Client: A glutamate on a target loop sits at the centre of this site, ringed by nanobody side chains. The target is a DUF2141 domain-containing protein from Alteromonadales, possibly just one domain of it.

Target: MNKLQGLMFASMTLMATAAVADEGHELTVVVTGVSSAEGNIRAVLCQEDEQFPNVCEIRQVVPAAEGTVKIVFPDIPAGEYAFAAFHDANDDQRLNFSQNGMPAEGLIFSQDAMGRMGPPNFQDSAFELTDDQRILAAARYFE

Starting nanobody: DVQLQASGGGSVQAGGSLRLSCVASQNLSIFSALGWYRQVPGSQRERVALIYGDDTLYAGSVEGRFTISRDNAKNSIYLQMNNLKPEDSAVYYCRAYRGRIYWGQGTQVTVSS

This is the structural model for those sequences.
Amino acid sequence: MNKLQGLMFASMTLMATAAVADEGHELTVVVTGVSSAEGNIRAVLCQEDEQFPNVCEIRQVVPAAEGTVKIVFPDIPAGEYAFAAFHDANDDQRLNFSQNGMPAEGLIFSQDAMGRMGPPNFQDSAFELTDDQRILAAARYFE
Amino acid sequence: DVQLQASGGGSVQAGGSLRLSCVASQNLSIFSALGWYRQVPGSQRERVALIYGDDTLYAGSVEGRFTISRDNAKNSIYLQMNNLKPEDSAVYYCRAYRGRIYWGQGTQVTVSS
Repeated sequence: MNKLQGLMFASMTLMATAAVADEGHELTVVVTGVSSAEGNIRAVLCQEDEQFPNVCEIRQVVPAAEGTVKIVFPDIPAGEYAFAAFHDANDDQRLNFSQNGMPAEGLIFSQDAMGRMGPPNFQDSAFELTDDQRILAAARYFE
Repeated sequence: DVQLQASGGGSVQAGGSLRLSCVASQNLSIFSALGWYRQVPGSQRERVALIYGDDTLYAGSVEGRFTISRDNAKNSIYLQMNNLKPEDSAVYYCRAYRGRIYWGQGTQVTVSS
């Protein structure tokens, strides 16, 4: 008459809704060595499947301050990321270059990464975000 | 605040097509990025497609088959999914970015062989 004896296994279908609530973490990047308070610091937080450092979804813009600037990225899923930023001192929203092809504005990369023949790649800058976290990155200025 | 409402999921046979829609409660121009993500149970959500400015990015597994688009007048983004495969079965989410991440509710896509 009743075939509900195996009903306890049927309850396991609820696992399909274990749509993991997106547990986000706060990342604070402490940028040191900022040369002036002019303009803004424009930052990206990229994943490997994006186009580091130019085409990435997660961004922040904060006012520049001489010395140290904190950049906060709220609610970021756990994973591997790379951070890049530039000090947009003239506030034109572009990374400017000097006549010799060197960056004309301060650059910041996570892991204080340096490229060998250009900007660092994602792997050189990569770090893991697993919980609320603070990282340091130094601004570097070129002539 | 920001609300995103996704729709258009369903069941389809392999080789078929679906079009997902996501309606935002605010003008799309306030977002610096708009995209679609998908999740298979037991895995993290993965990016399927992203609009950032004039640029678009696609996951390699969907490139050439899926097209993301937007209609600013309707505050909507779309995902046209062609030549669907069983491995495309997932819950699909729209996502928008403005200083933080905003998620839509998921819509189930099921592709049977």

Consultant: That residue is Glu57, numbering each chain sequentially rather than by an antibody scheme. Every structure here, and every gain, loss or tie, is a computed estimate rather than a measurement. Each mutant is built from the best nanobody so far, the incumbent, and compared with it.

Client: In CDR3, Ile101 rests against the target's Pro77. What does Ile101 to Leu do?

Consultant: Predicted affinity is about level. Leucine also touches Pro77, so the two similar side chains seem interchangeable. Ile101 stays.

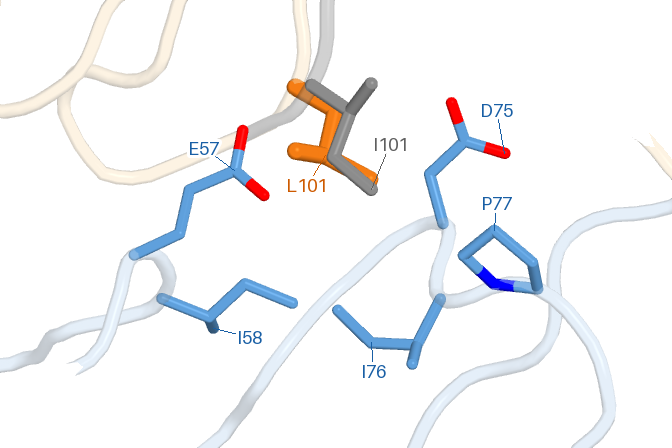
Ile101 to Leu near target Pro77, with the old side chain gray, the new one orange and target residues blue. Only one of the repeated predictions is pictured each time, with dashes for its possible hydrogen bonds; the description keeps to bonds found in a majority of the models.

Client: Arg95 forms a salt bridge with target Glu57. What about Arg95 to Leu?

Consultant: A large predicted loss, with no reliable placement of the nanobody. Leucine probably leaves the enclosed glutamate short of a positive partner.

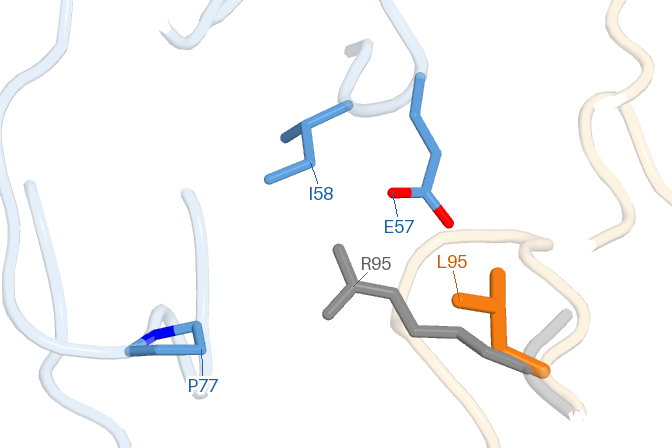
Arg95 to Leu, overlaid on the incumbent's pose, near target Glu57 and Ile58.

Client: And Tyr97 to Val? The tyrosine lies along target Glu57, Ile58 and Arg59, hydrogen bonding to the Arg59 backbone.

Consultant: Predicted affinity decreases sharply, and no convincing complex forms. Valine is likely too short to cover that stretch, and its side chain cannot hydrogen bond.

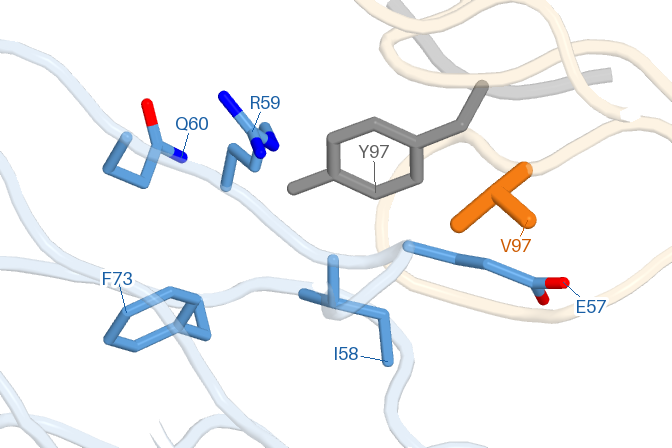
Tyr97 to Val beside target Glu57, Ile58 and Arg59.

Client: Suppose Tyr52 to Phe comes with Arg100 to Lys. Tyr52, in CDR2, touches target Val55 and hydrogen bonds to Arg59, while Arg100 pairs with target Asp75.

Consultant: That mutant is far inferior by the score, and its position is uncertain. Losing the hydroxyl or reshaping the positive group could matter, but the effects cannot be separated.

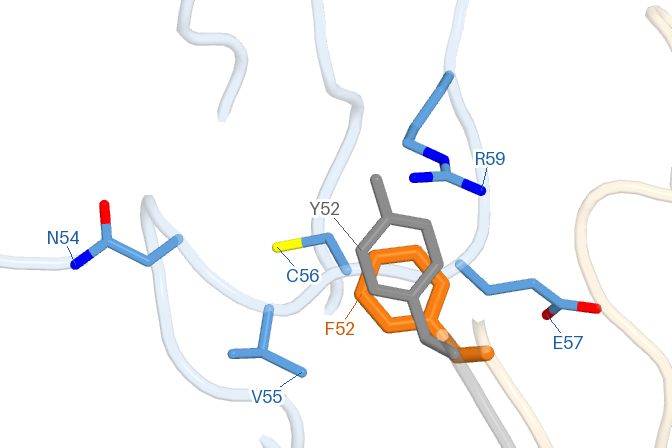
Tyr52 to Phe near target Val55 and Arg59.

Client: What of Ser32 to Ile with Leu57 to Asp? Ser32 only grazes target Glu57, and the nanobody's Leu57 contacts target Glu50, Gln51 and Val55.

Consultant: It is much less likely to bind, by the model, which finds no dependable pose. Aspartate may be repelled by Glu50, though the bulkier residue at 32 could contribute.

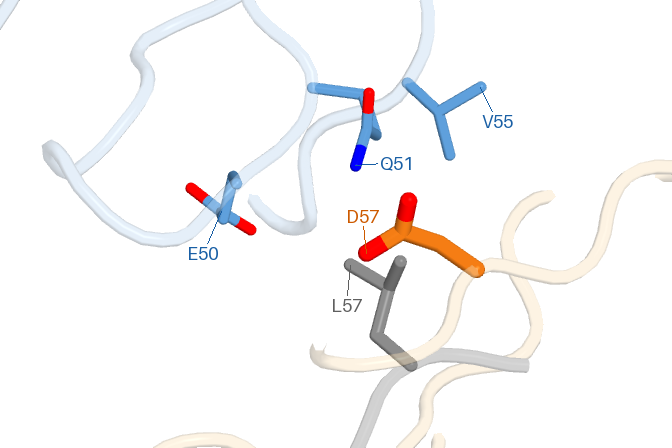
Leu57 to Asp facing target Glu50, Gln51 and Val55.

Client: The nanobody's Ala33 and Leu50 both press against target Glu57. How do Ala33 to Leu and Leu50 to Lys fare?

Consultant: They bring a large predicted loss and no trustworthy structure. Lysine complements glutamate in charge, but these longer side chains may crowd an already surrounded residue.

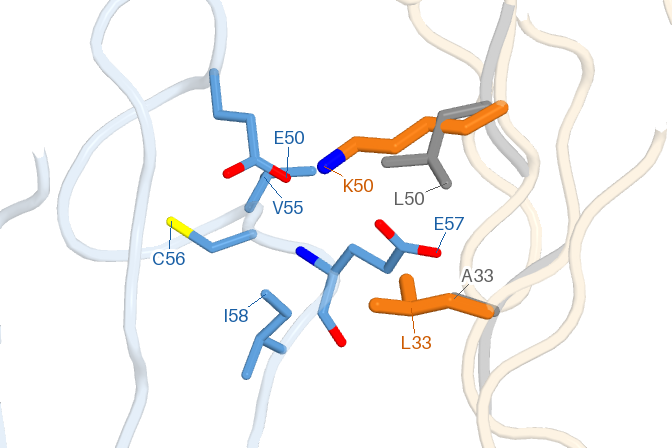
Ala33 to Leu and Leu50 to Lys, overlaid on the incumbent's pose, near target Glu50 and Glu57.

Client: Take Ser32 to Tyr with Arg95 to Gly, replacing both the light touch and the salt bridge at target Glu57.

Consultant: Predicted affinity decreases steeply, leaving the docking unresolved. Removing Arg95 is damaging in the earlier single swap, so it may suffice here, and the tyrosine's effect is unknown.

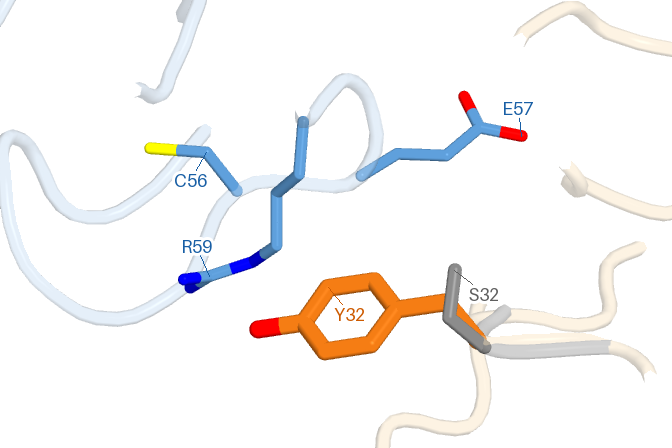
Ser32 to Tyr, overlaid on the incumbent's pose, near target Glu57 and Arg59.

Client: What about Tyr52 to Ile alone, replacing the ring that meets target Val55 and Arg59?

Consultant: It is more likely to bind, by the model, and becomes the incumbent. Ile52 gives up Arg59 but touches target Val55, Cys56 and Glu57. A compact, branched hydrophobe apparently fits this loop well enough to outweigh the lost hydrogen bond.

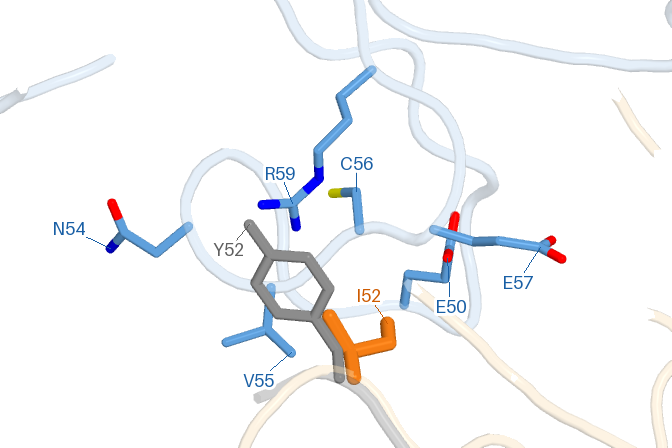
Tyr52 to Ile beside target Val55, Cys56, Glu57 and Arg59.

Client: How about Ala33 to Pro with Tyr97 to Trp? Both old residues touch target Glu57, and the tyrosine extends to Ile58 and Arg59.

Consultant: The pair is far inferior by the score, with no settled pose. Proline may distort the CDR1 backbone, although this mutant cannot assign blame to either swap.

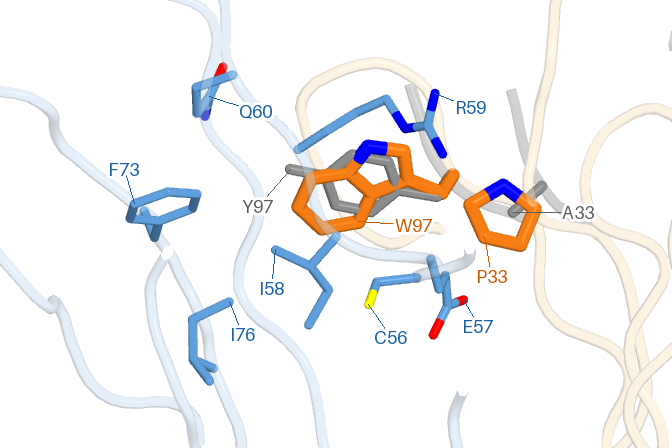
Ala33 to Pro and Tyr97 to Trp, overlaid on the incumbent's pose, near target Glu57, Ile58 and Arg59.

Client: And Leu50 to Ile with Tyr97 to Val, changing the cover over target Glu57 through Arg59?

Consultant: A large predicted loss, without a credible complex. Val97 is harmful by itself in the starting design, so this says little about Ile50.

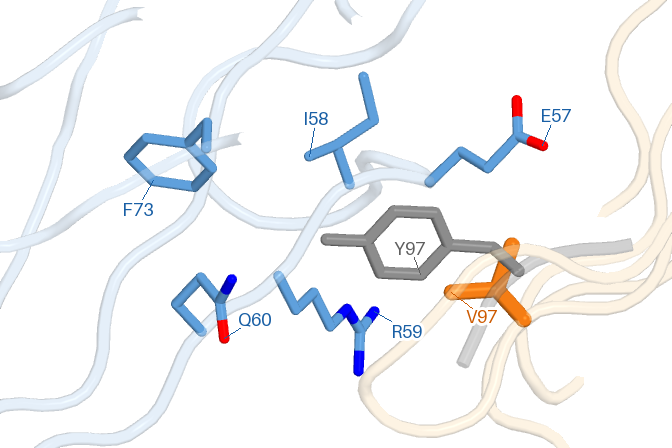
Tyr97 to Val near target Glu57, Ile58 and Arg59.

Client: Consider Leu50 to Asp with Ile52 to Asn. Both old side chains contact target Glu57, and Ile52 also meets Val55 and Cys56.

Consultant: Predicted affinity decreases greatly, and the interface cannot be placed reliably. Two hydrophobic contacts turn polar, and a negative charge beside Glu57 is probably unfavorable.

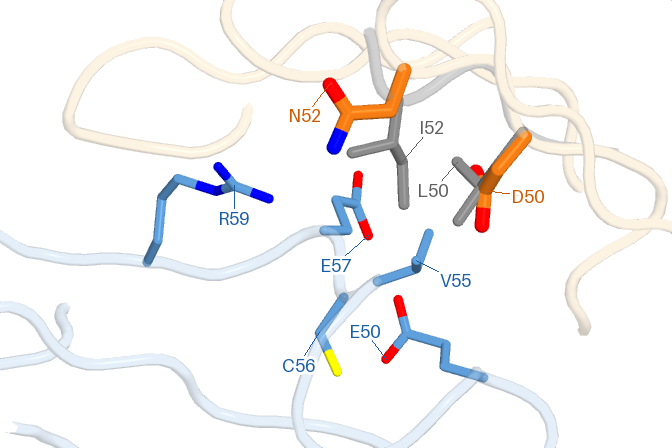
Leu50 to Asp and Ile52 to Asn, overlaid on the incumbent's pose, near target Val55 and Glu57.

Client: What if Ala33 to Pro, beside target Glu57, accompanies Ile52 to Tyr, along Val55 through Glu57?

Consultant: It is far less likely to bind, by the model, and has no clear pose. Tyrosine undoes the earlier gain, but the starting design docks with it, making proline the stronger suspect.

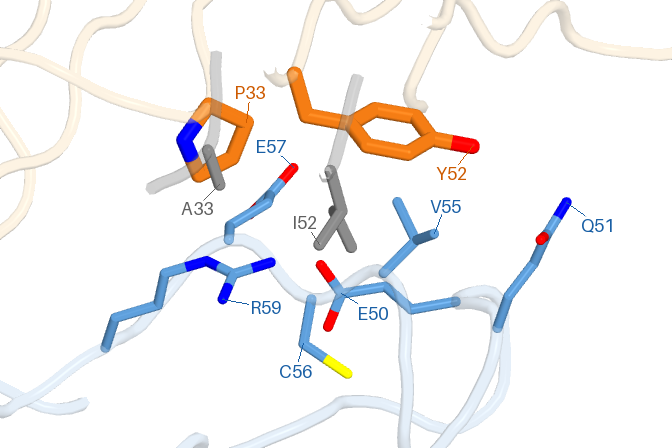
Ala33 to Pro and Ile52 to Tyr near target Val55, Glu57 and Arg59.

Client: Arg100 has that salt bridge to target Asp75. What does Arg100 to Leu give?

Consultant: A predicted loss, so arginine stays. Leucine touches target Pro74 instead. The nanobody also loses a salt bridge from Arg45 to target Asp22, and Ile101's contact with target Pro77. The charge pair may help position CDR3 in this design.

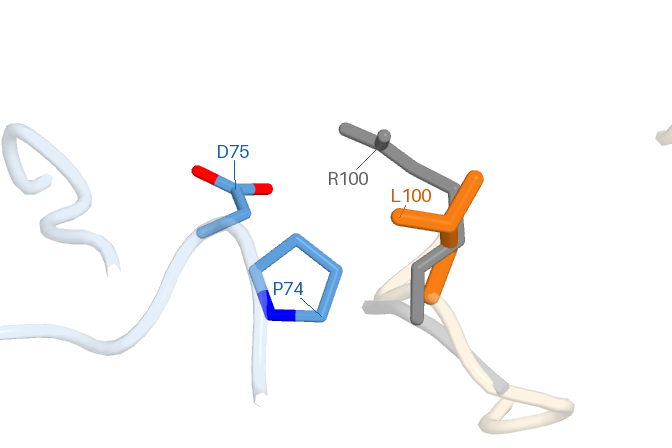
Arg100 to Leu beside target Pro74 and Asp75.

Client: Gly99 hydrogen bonds through its backbone to target Gln60. And Gly99 to Gln?

Consultant: It is roughly tied by the score, and glycine stays. The bond persists, presumably because it needs no particular side chain.

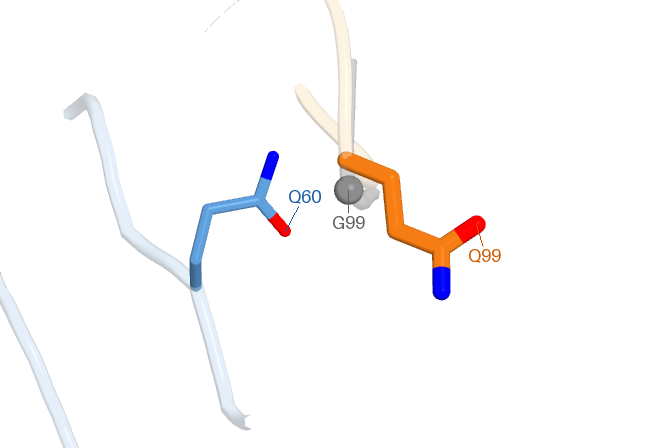
Gly99 to Gln beside target Gln60.

Client: What about Leu57 to Ile with Tyr97 to Trp? The leucine meets target Glu50, Gln51 and Val55, and the tyrosine spans target Glu57 through Arg59.

Consultant: Predicted affinity increases, and both swaps enter the incumbent. Ile57 keeps Glu50 and Val55 but drops Gln51. Trp97 retains Ile58, Arg59 and the backbone hydrogen bond, trading Glu57 for target Ile76. The larger ring may bury more hydrophobic surface, though neither swap is isolated. Tryptophan is evidently acceptable here, which points to proline in their earlier pairing.

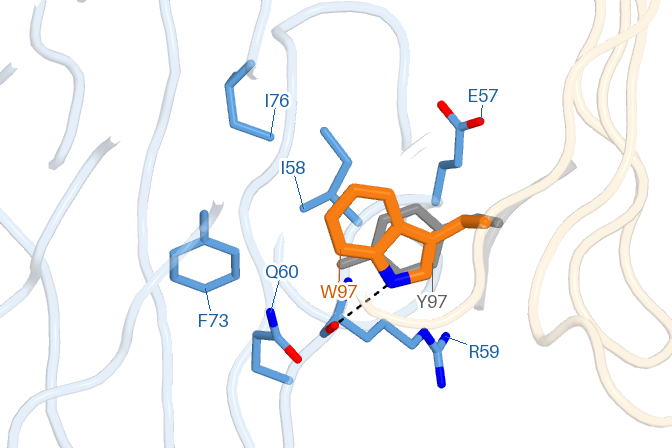
Tyr97 to Trp among target Ile58, Arg59, Phe73 and Ile76.

Client: And Ile52 to Val with Ile101 to Phe? Ile52 lies on target Val55, Cys56 and Glu57, and Ile101 on target Pro77.

Consultant: This mutant is superior by the score and becomes the incumbent. Val52 touches only Val55, while Phe101 leaves Pro77 for target Glu57, Ile58 and Asp75. The nanobody's Arg47 regains a salt bridge to Glu57 seen in the starting design, and its Gln44 loses a hydrogen bond to the backbone of target Ala78. The ring may fill space beside Glu57, but the predicted gain belongs to the pair.

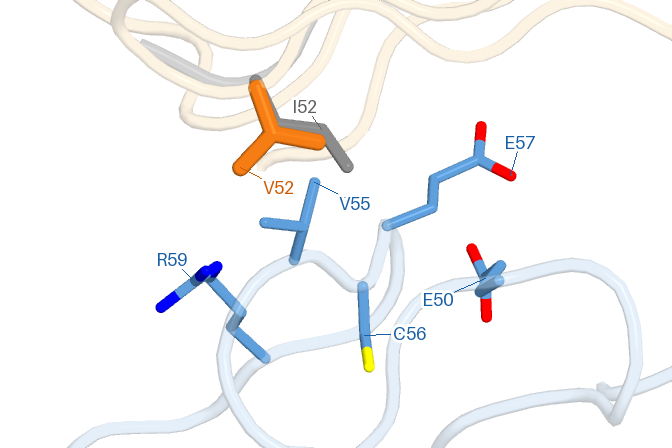
Ile52 to Val near target Val55, Cys56 and Glu57.

Client: How does Ala33 to Pro fare with Gly99 to Gln? The alanine touches target Glu57, and the glycine bonds to target Gln60.

Consultant: A large predicted loss, with no believable docking, so the incumbent stands. Gln99 alone is neutral in an earlier design, again implicating proline.

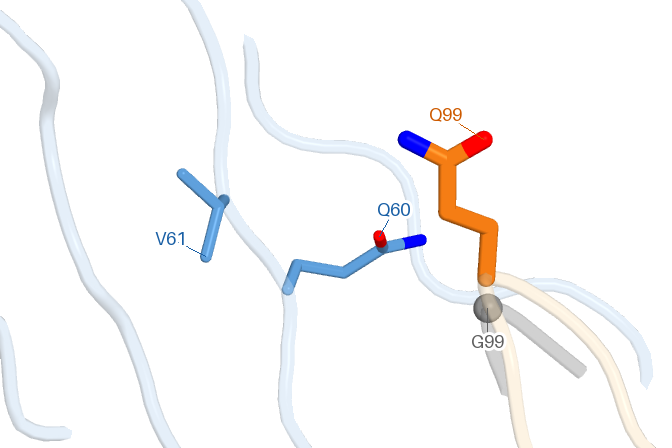
Gly99 to Gln near target Gln60 and Val61.

Client: Which design comes out best overall?

Consultant: The one carrying Tyr52 to Val, Leu57 to Ile, Tyr97 to Trp and Ile101 to Phe. It is far superior to the start by the score, with a confidently predicted interface.

Its sequence: DVQLQASGGGSVQAGGSLRLSCVASQNLSIFSALGWYRQVPGSQRERVALIVGDDTIYAGSVEGRFTISRDNAKNSIYLQMNNLKPEDSAVYYCRAWRGRFYWGQGTQVTVSS

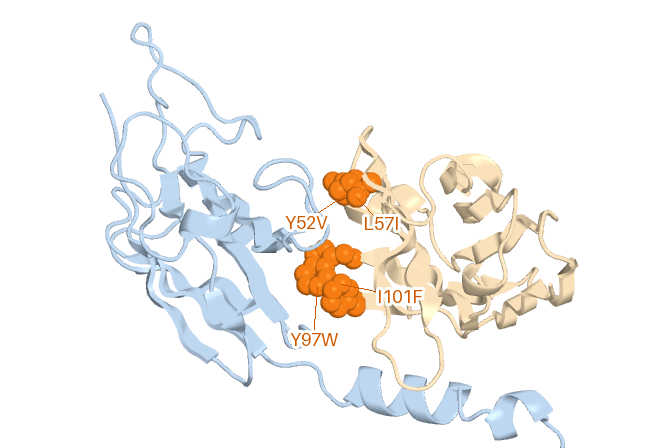
The final complex, with the target pale blue, the nanobody pale orange and side chains that differ from the start as orange spheres.

Client: So what does this target want from a binder?

Consultant: The predictions favor enclosing target Glu57 with salt bridges from Arg95 and Arg47, a hydrogen bond from Tyr37, and close packing from Ala33 and Leu50. Arg47 also engages target Gln47, Asp49 and Glu50, although no mutant tests it or Tyr37.

Around that core, they favor compact hydrophobes at nanobody positions 52 and 57 against target Val55, a large aromatic at 97 that hydrogen bonds to the target's Arg59 backbone, and phenylalanine at 101 in combination with Val52. Position 99 tolerates glutamine. Arginine is preferred to leucine at 100, though its salt bridge is not among the final contacts.

They disfavor removing Arg95 or shrinking 97 to valine. On the weaker evidence of paired swaps, they also argue against proline or bulk at nanobody position 33, and against aspartate at 50 or 57, where it faces the target's glutamates.